The target here is a phage protein from Clostridium, possibly just one domain of it, and the binder is a nanobody (VHH). Both chains are numbered sequentially as shown, so antibody numbering schemes don't apply.

Target: MDKWMYSLTDSEVWQGEEFNTKEEAITEGRKEAIRGQEEEFRNDYFSVGQIEKVFPSGVDVENILENVAENTRADICEVGDDYLYDVTENHSQELEEKLNEVLFEWMKKYEYEPTFYAIKNIEQIEL

Starting nanobody: QVQLVESGGGSVQAGGSLRLSCVASGDISSYIKVGWFRQAPGKEREGVAALSPSDGKTYYADSVKGRFTVSLDNAKNTVYLQMNSLKPEDTALYYCAAQGVREEGGRPRGRYWYWGQGTQVTVSA

Computed backbone of the complex, before any changes:
Amino acid sequence: MDKWMYSLTDSEVWQGEEFNTKEEAITEGRKEAIRGQEEEFRNDYFSVGQIEKVFPSGVDVENILENVAENTRADICEVGDDYLYDVTENHSQELEEKLNEVLFEWMKKYEYEPTFYAIKNIEQIEL
Amino acid sequence: QVQLVESGGGSVQAGGSLRLSCVASGDISSYIKVGWFRQAPGKEREGVAALSPSDGKTYYADSVKGRFTVSLDNAKNTVYLQMNSLKPEDTALYYCAAQGVREEGGRPRGRYWYWGQGTQVTVSA
């Protein structure tokens, strides 16, 4: 289950404590949202949101094939070459799967996977 | 850590105008609110005006609405208070203030106001 956080600012970057439930994040967030405040110009809300793990996007196989075709044409100076235009959807999907398998294994091996998180299900909690 | 330096205070006759400035040592746009408080002799400090840098929303005490305007210049890292139609009741030490989040052990712990040293405004009848 994805964990929850609270935020006391309007920043898109959230850091700090992670909570197992939304209710825990709300309870702790409310306490901290009012701590230190003066009576004047009181804030109306704070936010809670759910951490979503970010995974690397896969390859764009169509772009890869286009690049290969372009590089090949550049070497032989031909006109009208439609090399790789006839690749079928099934063959593109097979290639995509194999390339992604290699890419993700490589990224994991050398620690290139994302270390940052997205925040989803953001909710403003009224004070 | 944050330093807030006020200027522009002084003496003026009732009905006059003054403009206060406050230069911040950090990125003023990163604070939740920035603004002005004041304290007259024998009274508690009170809020005057504030601005939220993220959306530009402004806040005013009822006693200054229509007379005072708070504004922000991000390029100069400066918040201003334009004070028009000044009254003797506006006489006070005016503080620049910024509201930020205090972190303890990398965890956000509370929303706190940080204060400048203040600049004196005196309005004579």

The site on the target combines part of a helix (E28, E32, A33), strand residues Y6 and Y45, and several loops (L8 to D10, Q15 to E17, R35 to E38, E40 to N43). It is rich in acid, with D10, E17, E28, E32, E38 and E40 all nearby, but L8 and F41 offer greasy surface and R35 adds a positive charge.

In the starting model, CDR3 did most of the work. R109 formed salt bridges with E17, E28 and E32, R107 formed another with E17, and R111 reached the backbone of L8 and Y45. W113 packed against E38 and F41, while A50 and Y59 in CDR2 also covered F41. Everything below, complexes and binding effects alike, was computed from structure models; nothing was measured. Substitutions came in groups, so credit and blame are usually shared.

The first variant carried S54R and K57N in CDR2 and R111F in CDR3. It would seem that this combination left predicted affinity for the target much lower, so the parent sequence stayed as it was. S54 had hydrogen-bonded to the target's D10, K57 had made little contact, and R111 had used its side chain to hydrogen-bond to the backbone of L8 and Y45. The model gave no trustworthy placement for the new residues. One likely factor is that phenylalanine has no polar group to replace R111's hydrogen bonds.

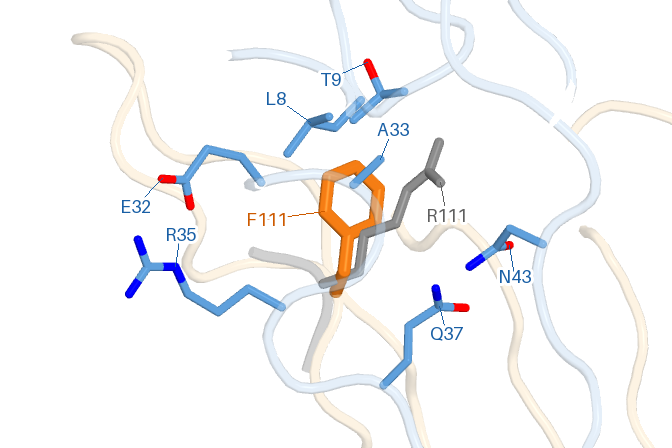
R111F, with the old side chain in gray, the new one in orange and target residues including L8, R35 and N43 in blue, laid onto the earlier pose. Throughout, dashed lines are the polar contacts of just the one model drawn; the text counts only contacts that most of the models share.

Next came R109M, R111K and W113G, all in CDR3. With these in place, predicted binding to the target was far weaker than for the parent sequence, and none was kept. R109 had been paired with E17, E28 and E32, and W113 had covered E38 and F41. Methionine has no charge to offer those acids and glycine has no side chain to cover F41, which probably hurt, though the model couldn't place the variant reliably enough to show what replaced the old contacts.

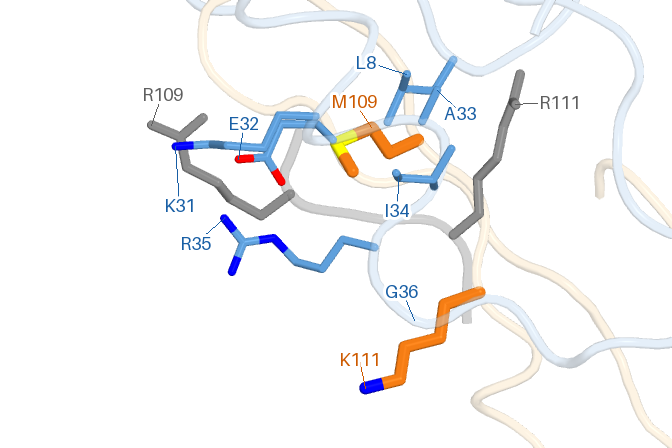
R111K and R109M laid onto the earlier pose, near target residues L8, E32, A33 and R35.

Then Y59L in CDR2 was combined with R107I and R111Y in CDR3. Relative to the parent sequence, this variant was predicted to bind better, and all three substitutions were carried forward. L59 still covered F41. I107 gave up the salt bridge with E17 and only grazed that area. Y111 kept a side-chain hydrogen bond to the backbone of L8, lost the one to Y45, and spread its packing to G36 and Q37 while staying on L8, A33 and N43. The broader contact of the tyrosine ring may have outweighed the lost charge pair, but the trio was never separated.

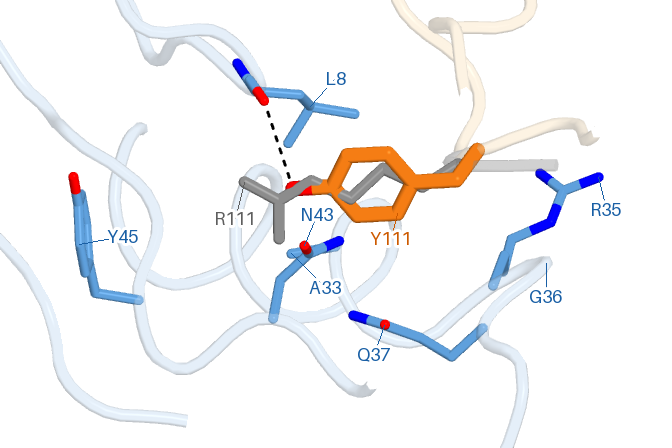
R111Y beside target residues L8, A33, R35, G36, Q37, N43 and Y45.

On that new parent, the next variant had I32V in CDR1 plus E103I and G106S in CDR3. It would seem that these left predicted affinity for the target where it was, and they were not carried forward. V32 kept the same light contact with L8, T9 and N43 that I32 had made, as expected for two similar greasy side chains. I103 came close to Q15, where E103 had touched nothing steadily. S106 gained a hydrogen bond with G16, but it ran backbone to backbone, so the serine side chain wasn't making it.

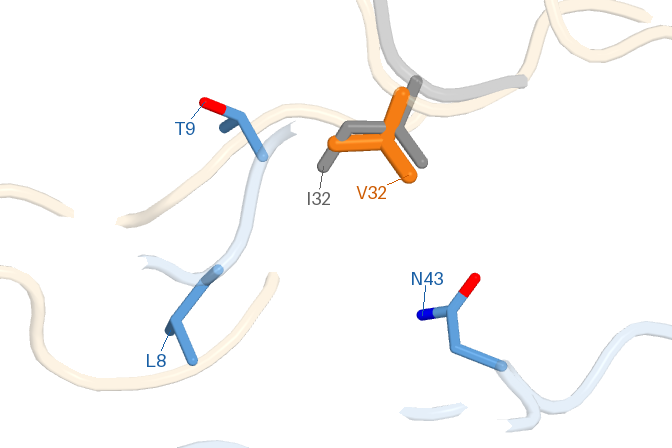
I32V beside target residues L8, T9 and N43.

A50V in CDR2 was then tried with P108V and G110I in CDR3. With them in place, binding was predicted to be far weaker than for the parent sequence, which stayed unchanged. A50 had rested on F41, P108 had packed on Y6 and L8 with a backbone hydrogen bond to Y6, and G110 had sat close to L8, E32 and R35. Valine is bulkier than alanine, and isoleucine far bulkier than glycine, so crowding is a fair suspicion. No dependable complex came out to confirm it.

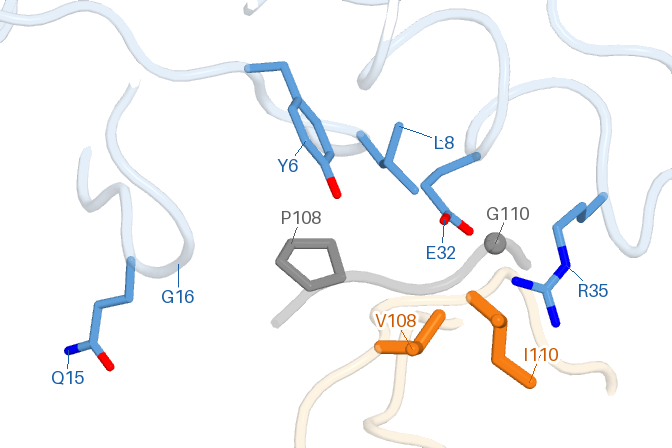
P108V and G110I laid onto the earlier pose, near target residues Y6, L8, G16, E32 and R35.

The following variant paired A50W and L59Y in CDR2 with R109E in CDR3. Relative to the parent sequence, it was predicted to bind much worse, and nothing was kept. R109 had held a salt bridge with E32, so glutamate there would set like charges against each other. That is the simplest reading, although A50W also put a large ring where a small alanine had faced F41. L59Y merely restored the starting residue. The new contacts couldn't be modelled with confidence.

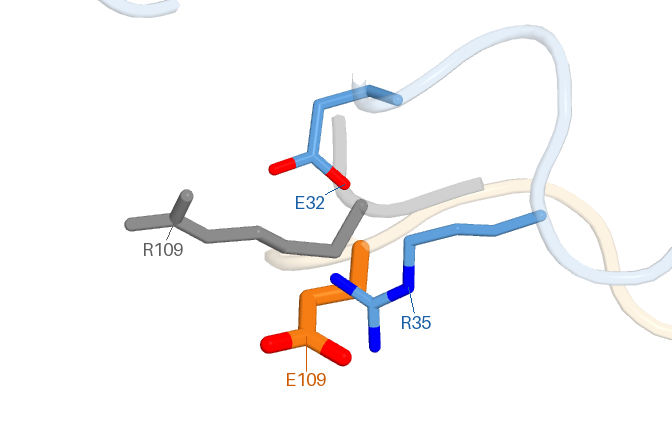
R109E laid onto the earlier pose, near target residues E32 and R35.

I32V returned alongside A50I in CDR2 and G110S in CDR3. It would seem that this set left predicted affinity for the target much lower, and the parent sequence held. I32V had been part of a neutral variant earlier, so suspicion shifts to the other two: A50 had packed on F41, and G110 had lain near L8, E32 and R35. Both substitutions add bulk close to the target. Which one mattered more can't be told, as the predicted complex was too uncertain.

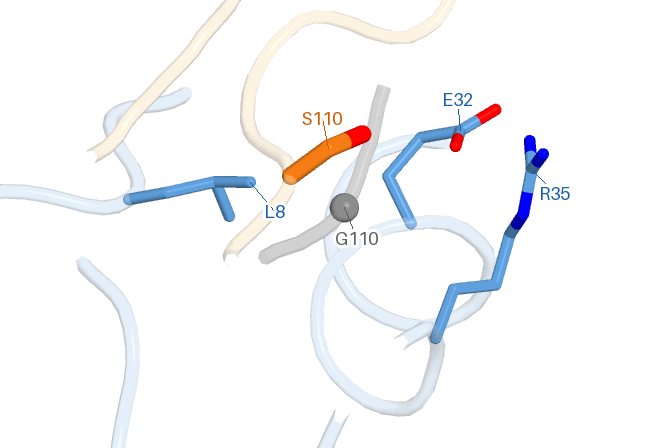
G110S laid onto the earlier pose, near target residues L8, E32 and R35.

S54N in CDR2 was joined by V101N and G106S in CDR3. With these in place, predicted binding was far weaker than for the parent sequence, and they were dropped. S54 had hydrogen-bonded to D10, while V101 had packed on L8 and T9. Asparagine is polar, a poor match for the greasy side chain of L8, so V101N is a plausible contributor. G106S had already appeared in a neutral variant. Again, there was no reliable picture of the new interface.

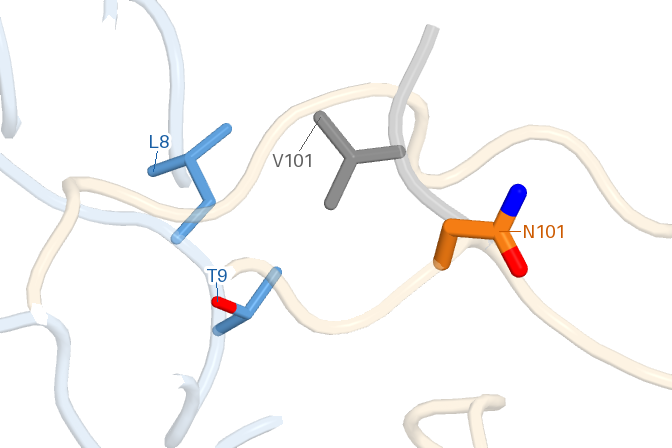
V101N laid onto the earlier pose, near target residues L8 and T9.

V101I, G110A and Y111W, all in CDR3, made up the next variant. Relative to the parent sequence, it was predicted to bind much worse, so none was retained. I101 and A110 kept the contacts of the residues they replaced. W111 still hydrogen-bonded to the backbone of L8 and added packing on L127, but the backbone pairing with R35 disappeared. P108 also lost its contacts with Y6, and S54 its hydrogen bond to D10. The larger tryptophan ring may have shifted the loop. New salt bridges, R45 with E38 and E104 with R35, evidently didn't compensate in the prediction.

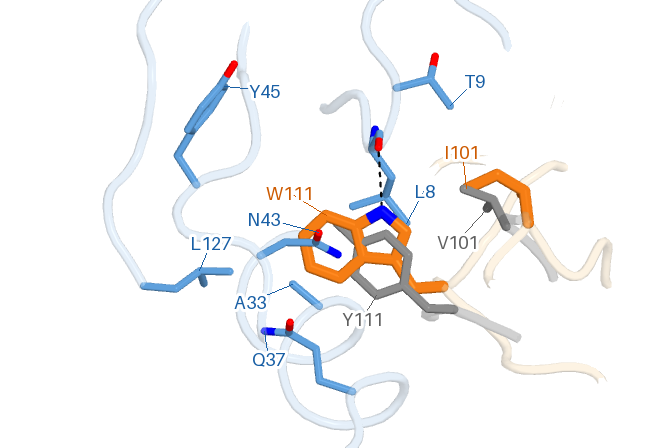
Y111W and V101I beside target residues L8, T9, A33, N43 and L127.

Q99L, I107R and Y111R, again all in CDR3, came next. It would seem that they left predicted affinity for the target much lower, and the parent sequence was unchanged. The contacts don't explain this well. R107 regained its salt bridge with E17, and R111 hydrogen-bonded to the backbone of L8, A33, N43 and Y45. L99 packed on Q37 but no longer neared N43. One possible cost is that R111 put a positive charge back beside R35.

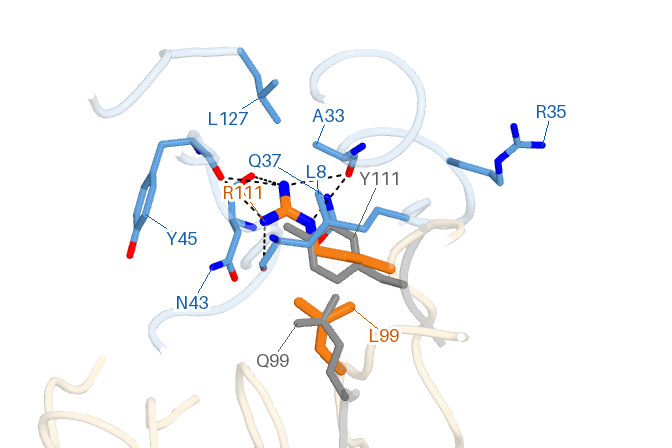
Y111R and Q99L beside target residues L8, A33, R35, Q37 and N43.

I32V and E103I then appeared with Y112I in CDR3. With these in place, predicted binding to the target was stronger than for the parent sequence, and all three were carried forward. V32 and I103 made the same light contacts as before, with L8, T9 and N43 for the first and Q15 for the second. Y112 had made no steady contact; I112 came near G36, and S54 regained its packing on D10. Since I32V and E103I had been neutral alongside G106S, Y112I is the likelier source of the gain, but that is inference, not isolation.

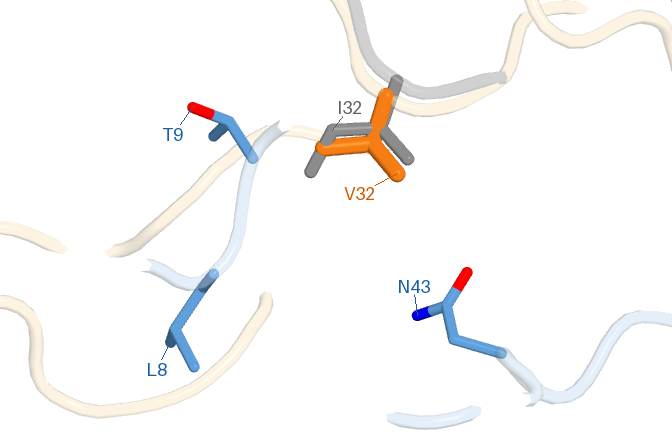
I32V beside target residues L8, T9 and N43.

Against this updated parent came G106H, G110Y and Y111L in CDR3. Relative to the parent sequence, the variant was predicted to bind much worse, and it was discarded. G106 had paired with G16 backbone to backbone, G110 had sat close to L8, E32 and R35, and Y111 had combined broad packing with a hydrogen bond to the backbone of L8. Leucine can't make that side-chain hydrogen bond, and tyrosine is far larger than glycine. The modelled contacts weren't firm enough to divide the blame.

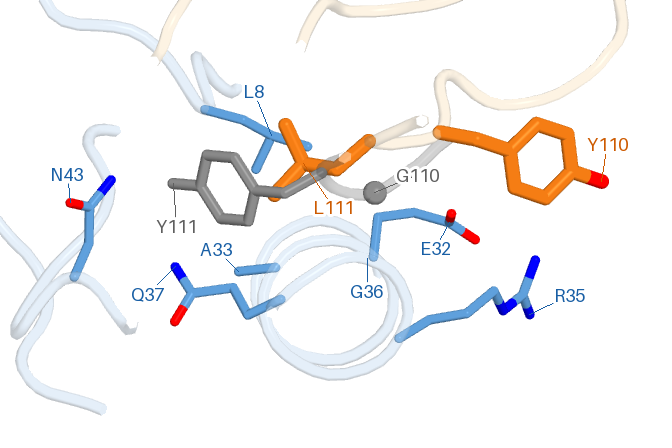
Y111L and G110Y beside target residues L8, E32, A33, R35 and Q37.

The next variant held S54T in CDR2 with P108N and Y111F in CDR3. It would seem that these left predicted affinity for the target lower, and they were not adopted. T54 still packed on D10 but lost the hydrogen bond. N108 kept all of P108's contacts with Y6 and L8. F111 kept its packing and the backbone pairing with R35, but without a hydroxyl it lost the hydrogen bond to the backbone of L8. Those two missing polar contacts are a reasonable explanation.

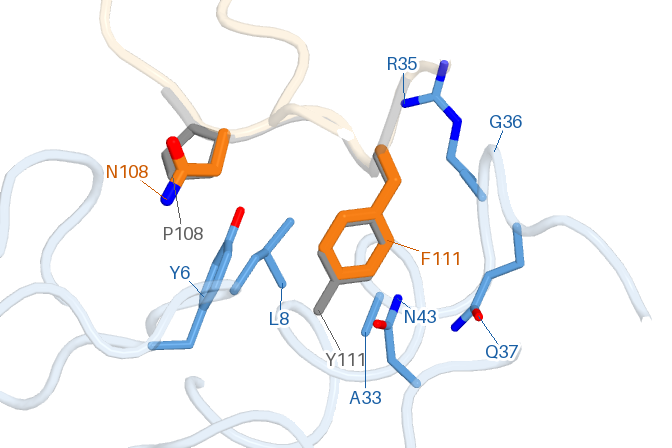
Y111F and P108N beside target residues Y6, L8, A33, R35 and N43.

L59G in CDR2 was grouped with G110F and Y111S in CDR3. With them in place, binding was predicted to be far weaker than for the parent sequence, so the parent sequence stood. L59 had covered F41, and Y111 had packed across L8, A33, G36, Q37 and N43. Glycine and serine are probably too small to cover that surface, while phenylalanine at 110 adds bulk where there had been none. The model offered no settled view of the result.

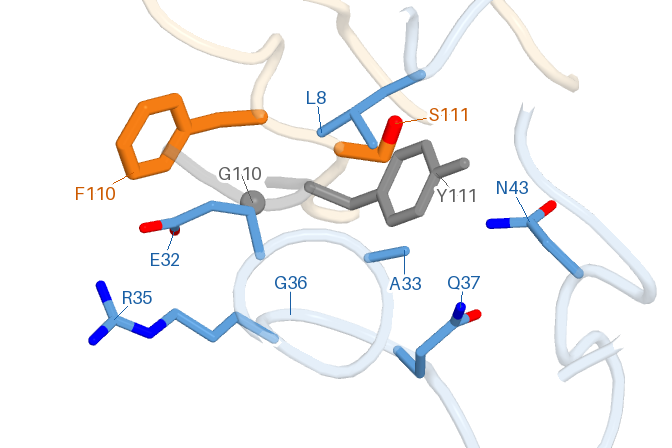
Y111S and G110F laid onto the earlier pose, near target residues L8, E32, A33, R35 and Q37.

Finally, I107Q, G110N and Y111S were combined in CDR3. Relative to the parent sequence, this variant was predicted to bind much worse, and none was kept. I107 had only skimmed Y6, G16 and E17, so it probably had less to lose than Y111, whose broad ring contact serine can't reproduce. G110N again put a side chain at the spot by L8, E32 and R35. With no convincing complex modelled, the shares remain unknown.

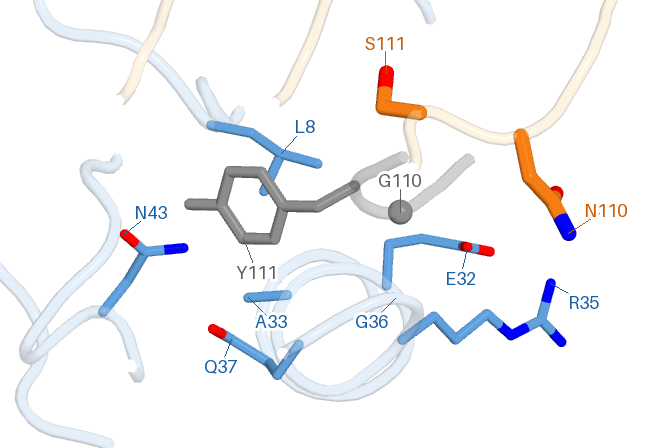
Y111S and G110N laid onto the earlier pose, near target residues L8, E32, A33, R35 and Q37.

The best design overall was therefore the starting nanobody plus Y59L, R107I, R111Y, I32V, E103I and Y112I. It was predicted to bind far better than the start, with moderate confidence in the modelled interface.

Final nanobody: QVQLVESGGGSVQAGGSLRLSCVASGDISSYVKVGWFRQAPGKEREGVAALSPSDGKTLYADSVKGRFTVSLDNAKNTVYLQMNSLKPEDTALYYCAAQGVRIEGGIPRGYIWYWGQGTQVTVSA

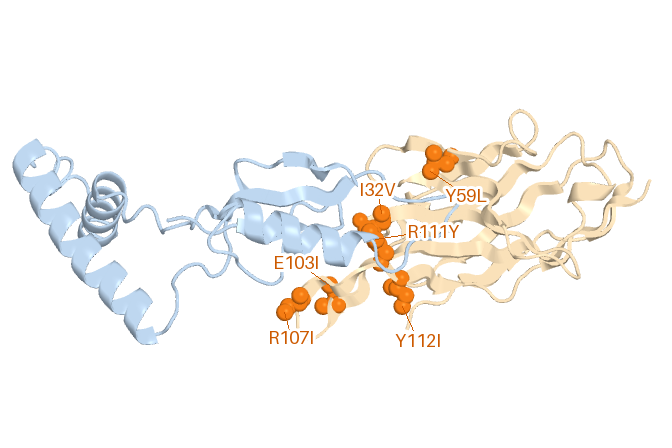
The whole final complex, with the target in pale blue, the binder in pale orange and the side chains that differ from the start as orange spheres.

So what does this target want from a binder? The predictions favor tyrosine at 111, where a ring can lie across L8, A33, G36, Q37 and N43 and a hydroxyl can reach the backbone of L8. Every other residue modelled there (R, K, F, W, L, S) belonged to a weaker design by prediction, though always with other changes. They also favor keeping glycine at 110: every replacement, from alanine up to tyrosine, came in a variant predicted to be much weaker, but never alone.

Around F41, the predictions favor a small alanine at 50, a greasy or aromatic side chain at 59 and tryptophan at 113. Against the acidic helix, they favor arginine at 109; neither a neutral nor an acidic residue did well there. S54 suits D10 through its hydrogen bond, and V101 suits L8 and T9. More positive charge isn't automatically better, though: the best design did without the arginines at 107 and 111. Position 32 seems to accept either I or V, and isoleucine at 103 and 112 is at least compatible with the best prediction.

What the predictions say to avoid, then, is bulk at 50 or 110, acid at 109, and a residue at 111 that gives up either the ring or the hydroxyl. Testing these substitutions one at a time would show which of the lessons stand on their own.